Q: The target is a GIY-YIG nuclease family protein from Chloroflexota.

Target sequence: MSVFTPAHLGKWEALYKRLLEGESLPLTEDGVWMLGRKTGIIAVTHDGEPIYIEATRDIGKTVGEYINGGANCDFRTKVATVEFGASPRNANERSRKGPLADRINRMLPQYRFTAVPATDALAERLAGAFTIVADPRLNGPTAHANAVIDALPR

Starting minibinder: MTEEQRRLDREAERLFRRIQRAIRAGDAEGSIRYAYRLIKVLNEEPRVQRRLERENPALRREARR

Computed backbone of the complex, before any changes:
Amino acid sequence: MSVFTPAHLGKWEALYKRLLEGESLPLTEDGVWMLGRKTGIIAVTHDGEPIYIEATRDIGKTVGEYINGGANCDFRTKVATVEFGASPRNANERSRKGPLADRINRMLPQYRFTAVPATDALAERLAGAFTIVADPRLNGPTAHANAVIDALPR
Amino acid sequence: MTEEQRRLDREAERLFRRIQRAIRAGDAEGSIRYAYRLIKVLNEEPRVQRRLERENPALRREARR
């Protein structure tokens, strides 16, 4: 059928463009320090292409976890599995400390991020729709790849 | 929240869950259909839009002619 594009977002197209095409910050500690404890949506880009979109209750904390690791940081786990081929069984642990984490950390300067504030439920729903429009590679494989991955062992 | 807002909120939540389910099932066409329907519901939420405009000034220009 027809492709789902930013124009289909109606009133929300401007927010999408601000998030995905607006001024971004490097994914480093210098970019994080000004962030507040706001609910909102984060987008990560690589070479101008969206690779990850996430709603969060705390933008600053979440971006900090992208940079430094956290107990269950989905972004770093997905970089480990999607970019570096790590096994899903231990990707989360390996993304936090050790040689794989070091590789992830060396990749981070190639990434940039933006964030926009939004309320809890709105942030989740908009991020869901924006994810379909942008099809960022770390949020999930394509429809075909999803079927293959779902068939794999845990 | 008004009764209509609660109804729209429940519909938005249902559609959001269907998007997630469609993605896990590899149903690309379904995920697009549900996302389109979700966006239509979210465009009908005037109080949410005013709140976002307050938090994101760039959006204010689209709400005002």
């Amino acid at each position: 059928m027809s492709v789902f594009t930013p124009a289909h977002l109606g009133k929300w197209e401007a927010l999408y463009k601000r998030l995905l095409e607006g001024e971004s910050l490097p994914l480093t500690e210098d970019g994080v320090w000004m962030l507040g404890r706001k609910t909102g949506i984060i987008a990560v880009t690589h070479d101008g292409e969206p690779i990850y979109i996430e709603a969060t209750r705390d933008i600053g904390k979440t971006v900090g976890e992208y940079i430094n690791g956290g107990a269950n940081c989905d972004f770093r786990t997905k970089v480990a599995t999607v970019e570096f081929g790590a096994s899903p069984r231990n990707a989360n642990e390996r993304s936090r400390k050790g040689p794989l984490a070091d590789r992830i950390n060396r990749m981070l300067p190639q990434y940039r991020f933006t964030a926009v504030p939004a309320t809890d439920a709105l942030a989740e729903r908009l991020a869901g729709a924006f994810t379909i429009v942008a099809d960022p590679r770390l949020n999930g494989p394509t429809a075909h790849a999803n079927a293959v991955i779902d068939a794999l062992p845990r | 929240m008004t009764e209509e807002q609660r109804r729209l909120d429940r519909e938005a939540e249902r559609l959001f869950r269907r998007i997630q389910r469609a993605i896990r099932a590899g149903d690309a066409e379904g995920s697009i259909r549900y996302a389109y329907r979700l966006i239509k519901v979210l465009n009908e939420e005037p109080r949410v839009q005013r709140r976002l405009e307050r938090e994101n000034p760039a959006l204010r220009r689209e709400a005002r002619r």

A: All structures and binding outcomes here are computer predictions, not measurements.

Q: What does Q49R do to the starting binder?

A: It is predicted to diminish binding sharply. Q49, in the binder's second helix, rests against the target's W12, and with arginine there the binder cannot be placed reliably. A longer, positive side chain may sit poorly near the target's K11. The start remains the running best.

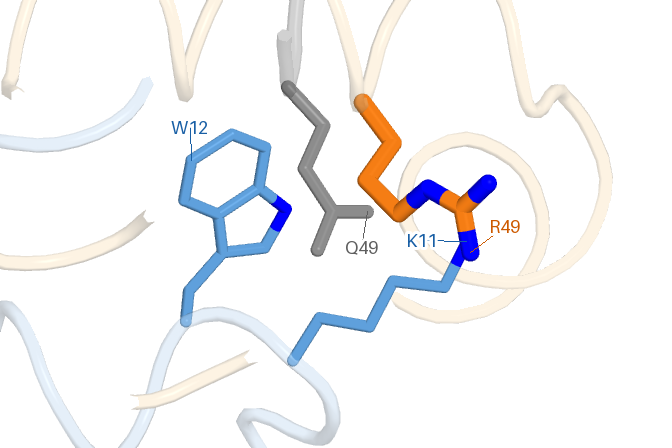
Q49R laid onto the earlier design's pose, with the old side chain gray, the new one orange and target residues K11 and W12 blue. Only one of the repeated predictions is pictured each time, with dashes for its possible hydrogen bonds; the text follows the consensus of the predictions, so the two can differ.

Q: How does L42V fare, in the same helix?

A: Computed binding goes down, so leucine stays. The binder's L42 makes a backbone hydrogen bond to the target's W12 and nestles among target residues W12, L122, R125 and L126. The variant has no dependable pose, but valine is probably too short to fill that space, and it suits helices less well.

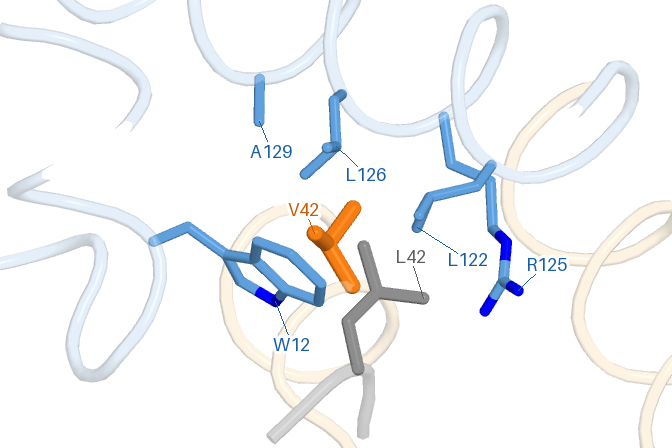
L42V with target residues W12, L122, R125, L126 and A129.

Q: What about reversing a charge with R50E?

A: Predicted binding is greatly improved, and this becomes the running best. Neither side chain holds a steady target contact from this second-helix position. Elsewhere, binder S31 gains a contact with target I132, while binder L52 loses one with target A118. These shifts hardly explain so large a gain, though glutamate may ease repulsion within an arginine-rich stretch of the binder.

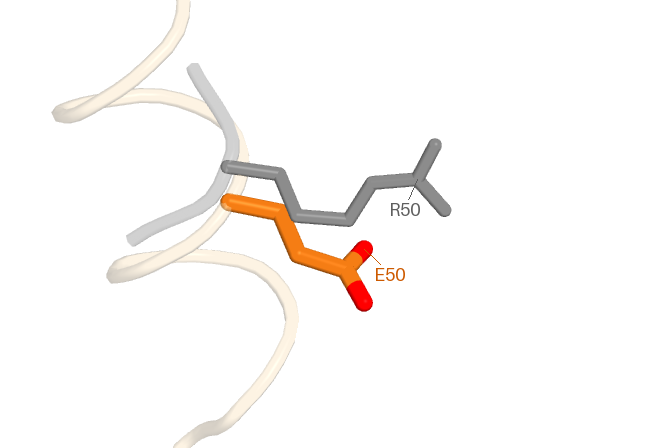
R50E, with no target residue close enough to be drawn.

Q: With R50E carried forward, what comes of A35Y?

A: It is predicted to destabilize the complex severely and is dropped. The binder's A35, on the second helix, fits against the target's F4 and I132. No reliable arrangement emerges with tyrosine, which suggests that there is too little room for a ring.

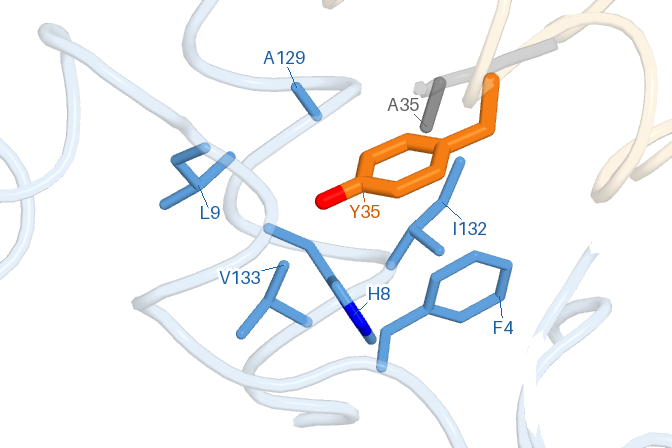
A35Y with target residues F4, H8, L9, A129, I132 and V133.

Q: And S31M, a turn earlier in that helix?

A: This variant is far inferior to the running best by the score. The binder's small S31 lies against the target's I132, whereas methionine leaves the binding mode uncertain. Although hydrophobic, its long side chain may crowd a place where the two proteins come close.

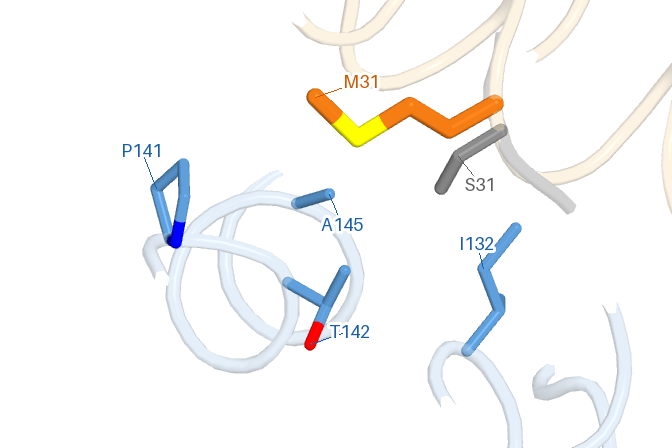
S31M with target residues I132, P141, T142 and A145.

Q: What happens with N43Y?

A: Computed binding goes down steeply. From the binder's second helix, N43 hydrogen-bonds to the backbone of target L9 and K11 and also leans on K11. Tyrosine gives no trustworthy pose, plausibly because its bulky ring cannot reproduce the bonds of a compact amide. Asparagine is retained.

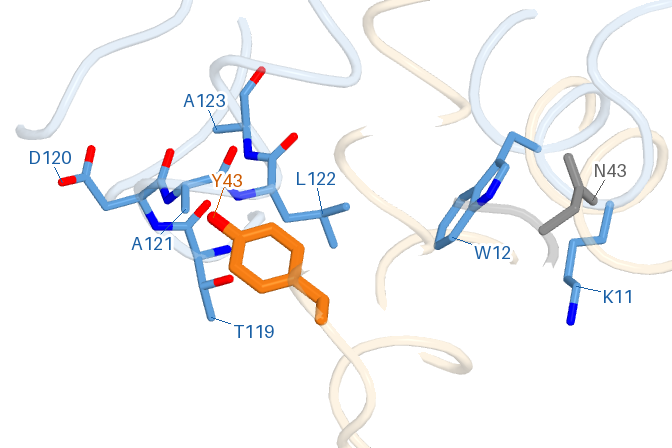
N43Y laid onto the earlier design's pose, with target residues including K11, W12 and L122.

Q: Does L59M make a difference?

A: Predicted binding is essentially unchanged, and the running best stands. L59, in a loop after the binder's second helix, touches the target's L15, while methionine finds no lasting partner. That hydrophobic contact therefore seems to contribute little.

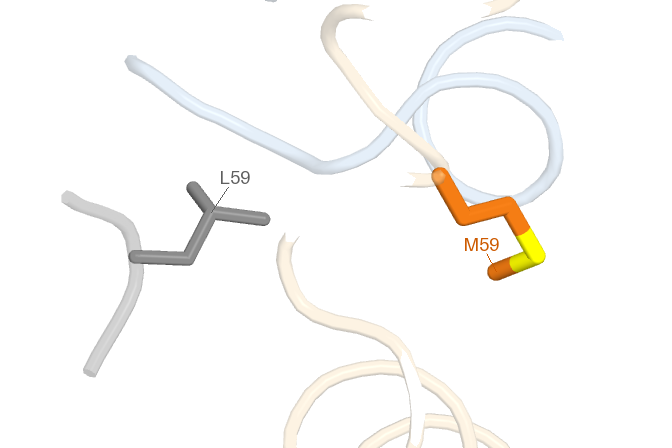
L59M, with the old binder laid onto the new pose and no target residue near enough to be drawn.

Q: What is the effect of R51G?

A: It is predicted to diminish binding and is not kept. Neither residue engages the target steadily, yet binder S31 loses its contact with target I132, and binder N56 loses its hydrogen bond to the backbone of target P117. Flexible glycine may loosen the second helix and so disturb contacts some distance away.

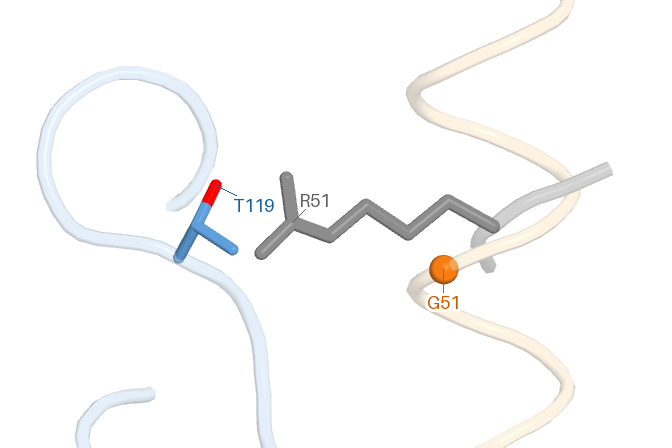
R51G with target residue T119.

Q: How does Q49R behave now that its neighbour is E50?

A: Predicted binding is again greatly reduced. In this running best, the binder's Q49 has no persistent target contact, but arginine still leaves the complex without a clear pose. Losing a contact with target W12 thus cannot explain both results. Unfavourable charge or bulk remains a possibility, and glutamine stays.

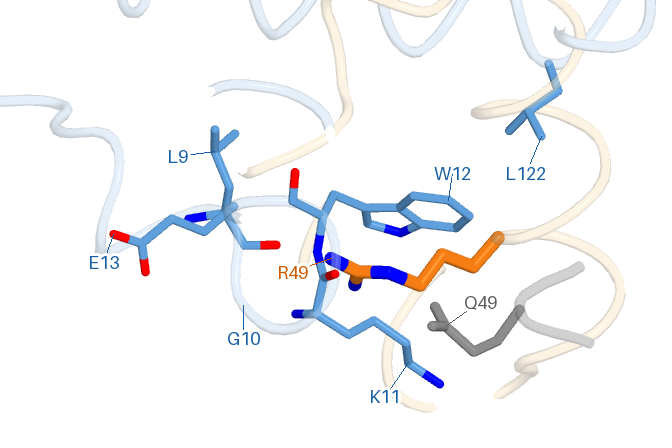
Q49R laid onto the earlier design's pose, with target residues L9, G10, K11, W12, E13 and L122.

Q: What does N43I give?

A: It is far inferior by the score and is set aside. The variant cannot be positioned with confidence, and isoleucine has no polar side-chain group to bond with the backbone of target L9 and K11. Taken with the tyrosine result, this suggests that the site needs asparagine's hydrogen bonds more than extra hydrophobic surface.

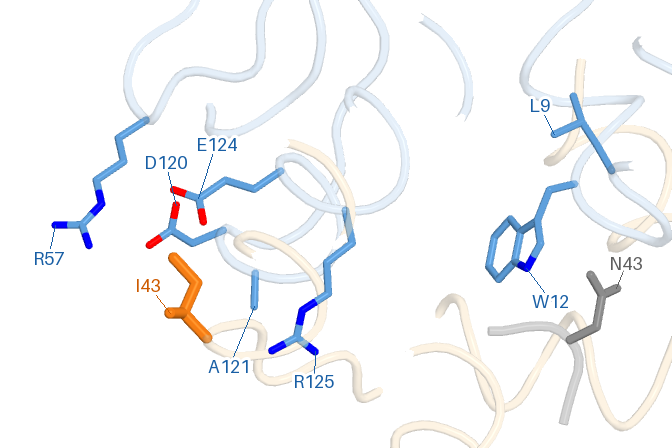
N43I laid onto the earlier design's pose, with target residues including L9, W12, E124 and R125.

Q: In the first helix, how does I19L compare?

A: Computed binding goes up, making R50E+I19L the running best. The binder's I19 touches target I132, and leucine keeps that contact while also reaching target G128, although binder I32 loses touch with I132. Leucine branches farther from the backbone, which may help it cover the surface that glycine leaves open.

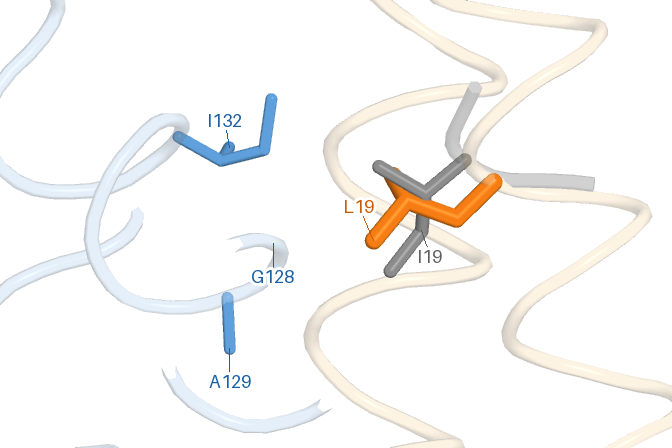
I19L with target residues G128, A129 and I132.

Q: What follows from L38W on that background?

A: The change is predicted to destabilize the complex greatly, so leucine remains. L38, in the binder's second helix, lies along the target's R125. With tryptophan the placement becomes unreliable, perhaps because its large double ring cannot fit against the target helix.

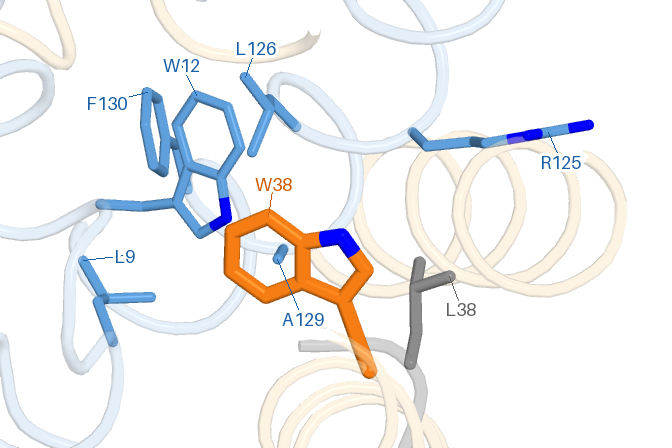
L38W laid onto the earlier design's pose, with target residues including W12, R125, L126 and A129.

Q: And the charge reversal E13R?

A: Computed binding stays about level, and the change is not adopted. E13, in the binder's first helix, forms a salt bridge with the target's R125, and arginine puts a like charge there instead. The contacts do not explain this tolerance, though a salt bridge open to water can be worth little.

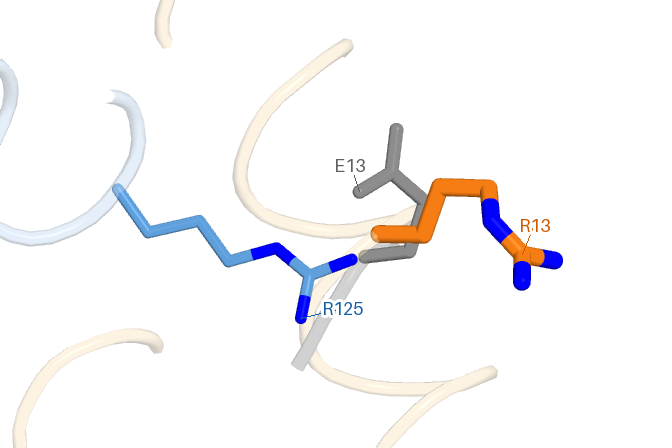
E13R with target residue R125.

Q: Where does A35N rank?

A: It is far inferior to the running best by the score. Asparagine keeps alanine's contacts with target F4 and I132 and adds A129. However, the binder's L38, I39 and L42 lose contact with the target's R125, W12 and L126, respectively. A larger, polar residue may wedge the helix away from this hydrophobic surface, which fits the crowding suspected for tyrosine. Alanine stays.

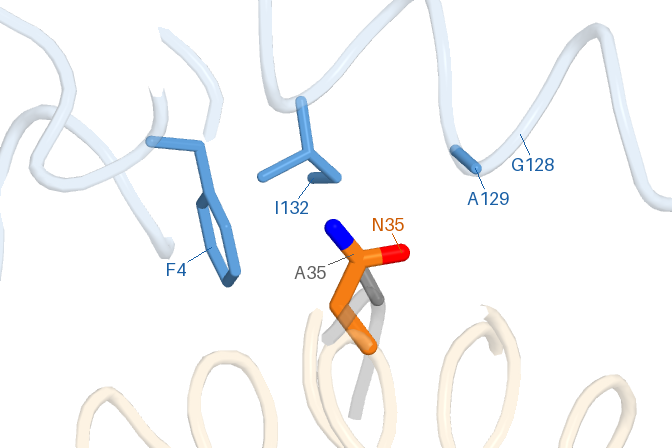
A35N with target residues F4, G128, A129 and I132.

Q: What about A28S, near the start of the second helix?

A: Predicted binding is about the same, leaving the running best as it is. The binder's A28 touches A143 in a target loop, and serine does not maintain that contact. It appears to be a dispensable one.

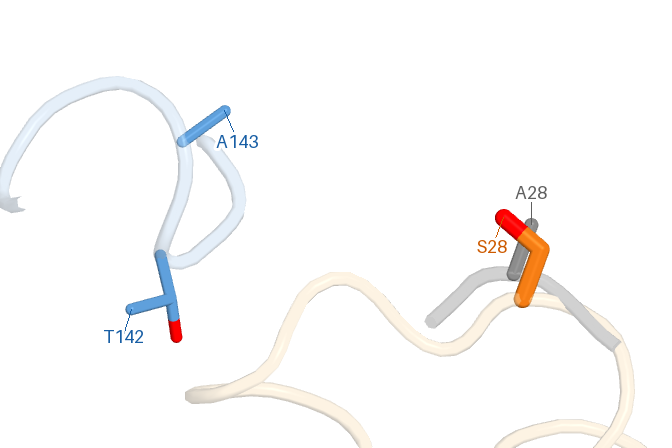
A28S with target residues T142 and A143.

Q: How does the design respond to F16I?

A: The variant is neither clearly superior nor inferior by the score, so phenylalanine is kept. Both side chains reach from the first helix to the target's E124 and R125. With isoleucine, binder R17 gains a salt bridge and binder Q20 a hydrogen bond, both to target E124. Either the ring is unnecessary or these polar contacts make up for it.

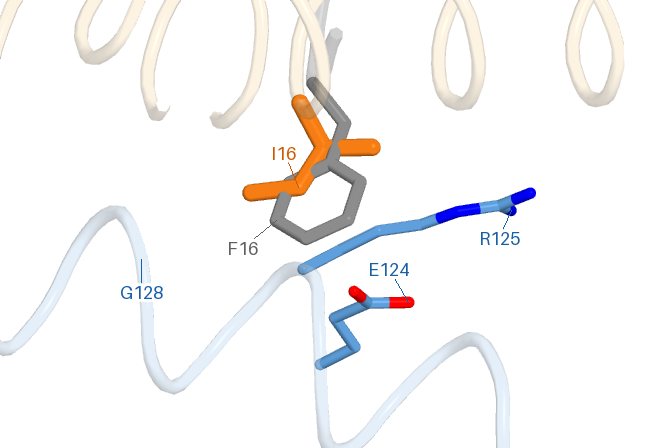
F16I with target residues E124, R125 and G128.

Q: What does P46A do within the second helix?

A: It is predicted to boost binding and joins the running best. The binder's P46 has no stable target contact, and alanine only grazes target K11 and W12. The pose shifts, however: binder L42 gains contact with target L122, binder R47 settles against target K11, and binder E50 forms a salt bridge with that lysine. Proline lacks the backbone hydrogen that a helix uses for bonding, so replacing it may let this helix sit better.

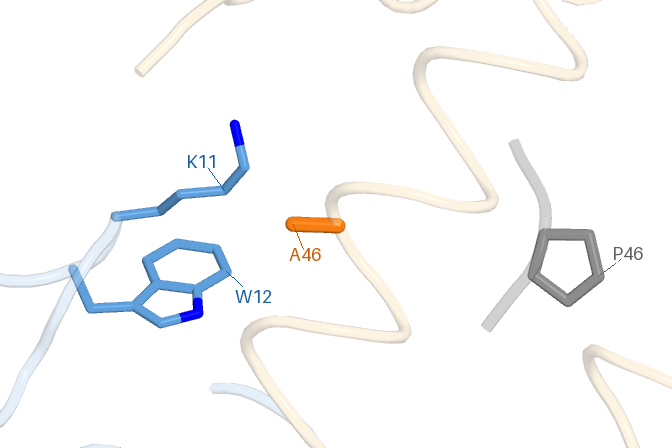
P46A with target residues K11 and W12, the old binder laid onto the new pose.

Q: And what is the result of L42K?

A: Computed binding goes down sharply, and the change is discarded. The binder's L42 sits among target L122, R125 and L126, with its backbone bonded to target W12. Lysine yields no convincing pose, probably because it would bury a positive charge among leucines and beside an arginine.

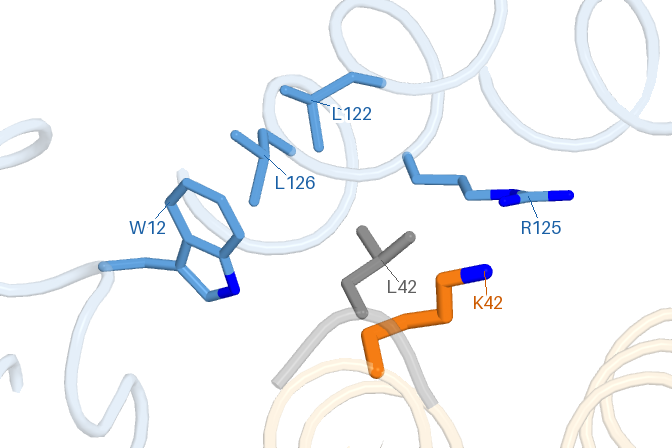
L42K with target residues W12, L122, R125 and L126.

Q: Which design ranks highest overall?

A: R50E+I19L+P46A does. Its predicted binding is greatly improved over the start, and its interface is modelled with confidence.

Final sequence: MTEEQRRLDREAERLFRRLQRAIRAGDAEGSIRYAYRLIKVLNEEARVQERLERENPALRREARR

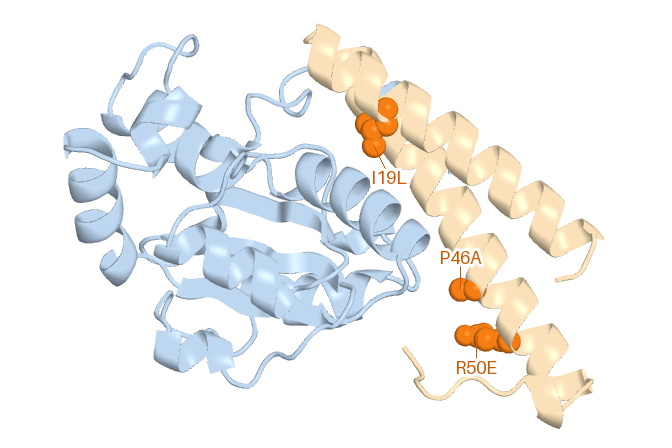
The whole final complex, with the target pale blue, the binder pale orange and the side chains that differ from the start as orange spheres.

Q: What does this target want from a binder?

A: The predictions favor a closely fitted hydrophobic face on the binder's second helix. That means a small alanine at 35 against target F4 and I132, leucine at 38 along target R125, and leucine at 42 against target L122 and L126. Beside them, asparagine at 43 supplies hydrogen bonds to the backbone of target L9 and K11. The binder's I32, Y36 and I39 extend this face toward target F4, W12 and L152, though no variant tests them.

On the first helix, leucine is preferred to isoleucine at 19, over target G128 and I132. Binder D9 and E13 pair with target R125, but position 13 tolerates a charge reversal, and positions 16, 28 and 59 also accept the replacements tried. Outside the hydrophobic face, the predictions favor alanine over proline at 46 and glutamate over arginine at 50, near target K11.

They argue against bulkier side chains at binder positions 31, 35 and 38, a shorter or positively charged one at 42, a hydrophobic replacement at 43, arginine at 49 and glycine at 51.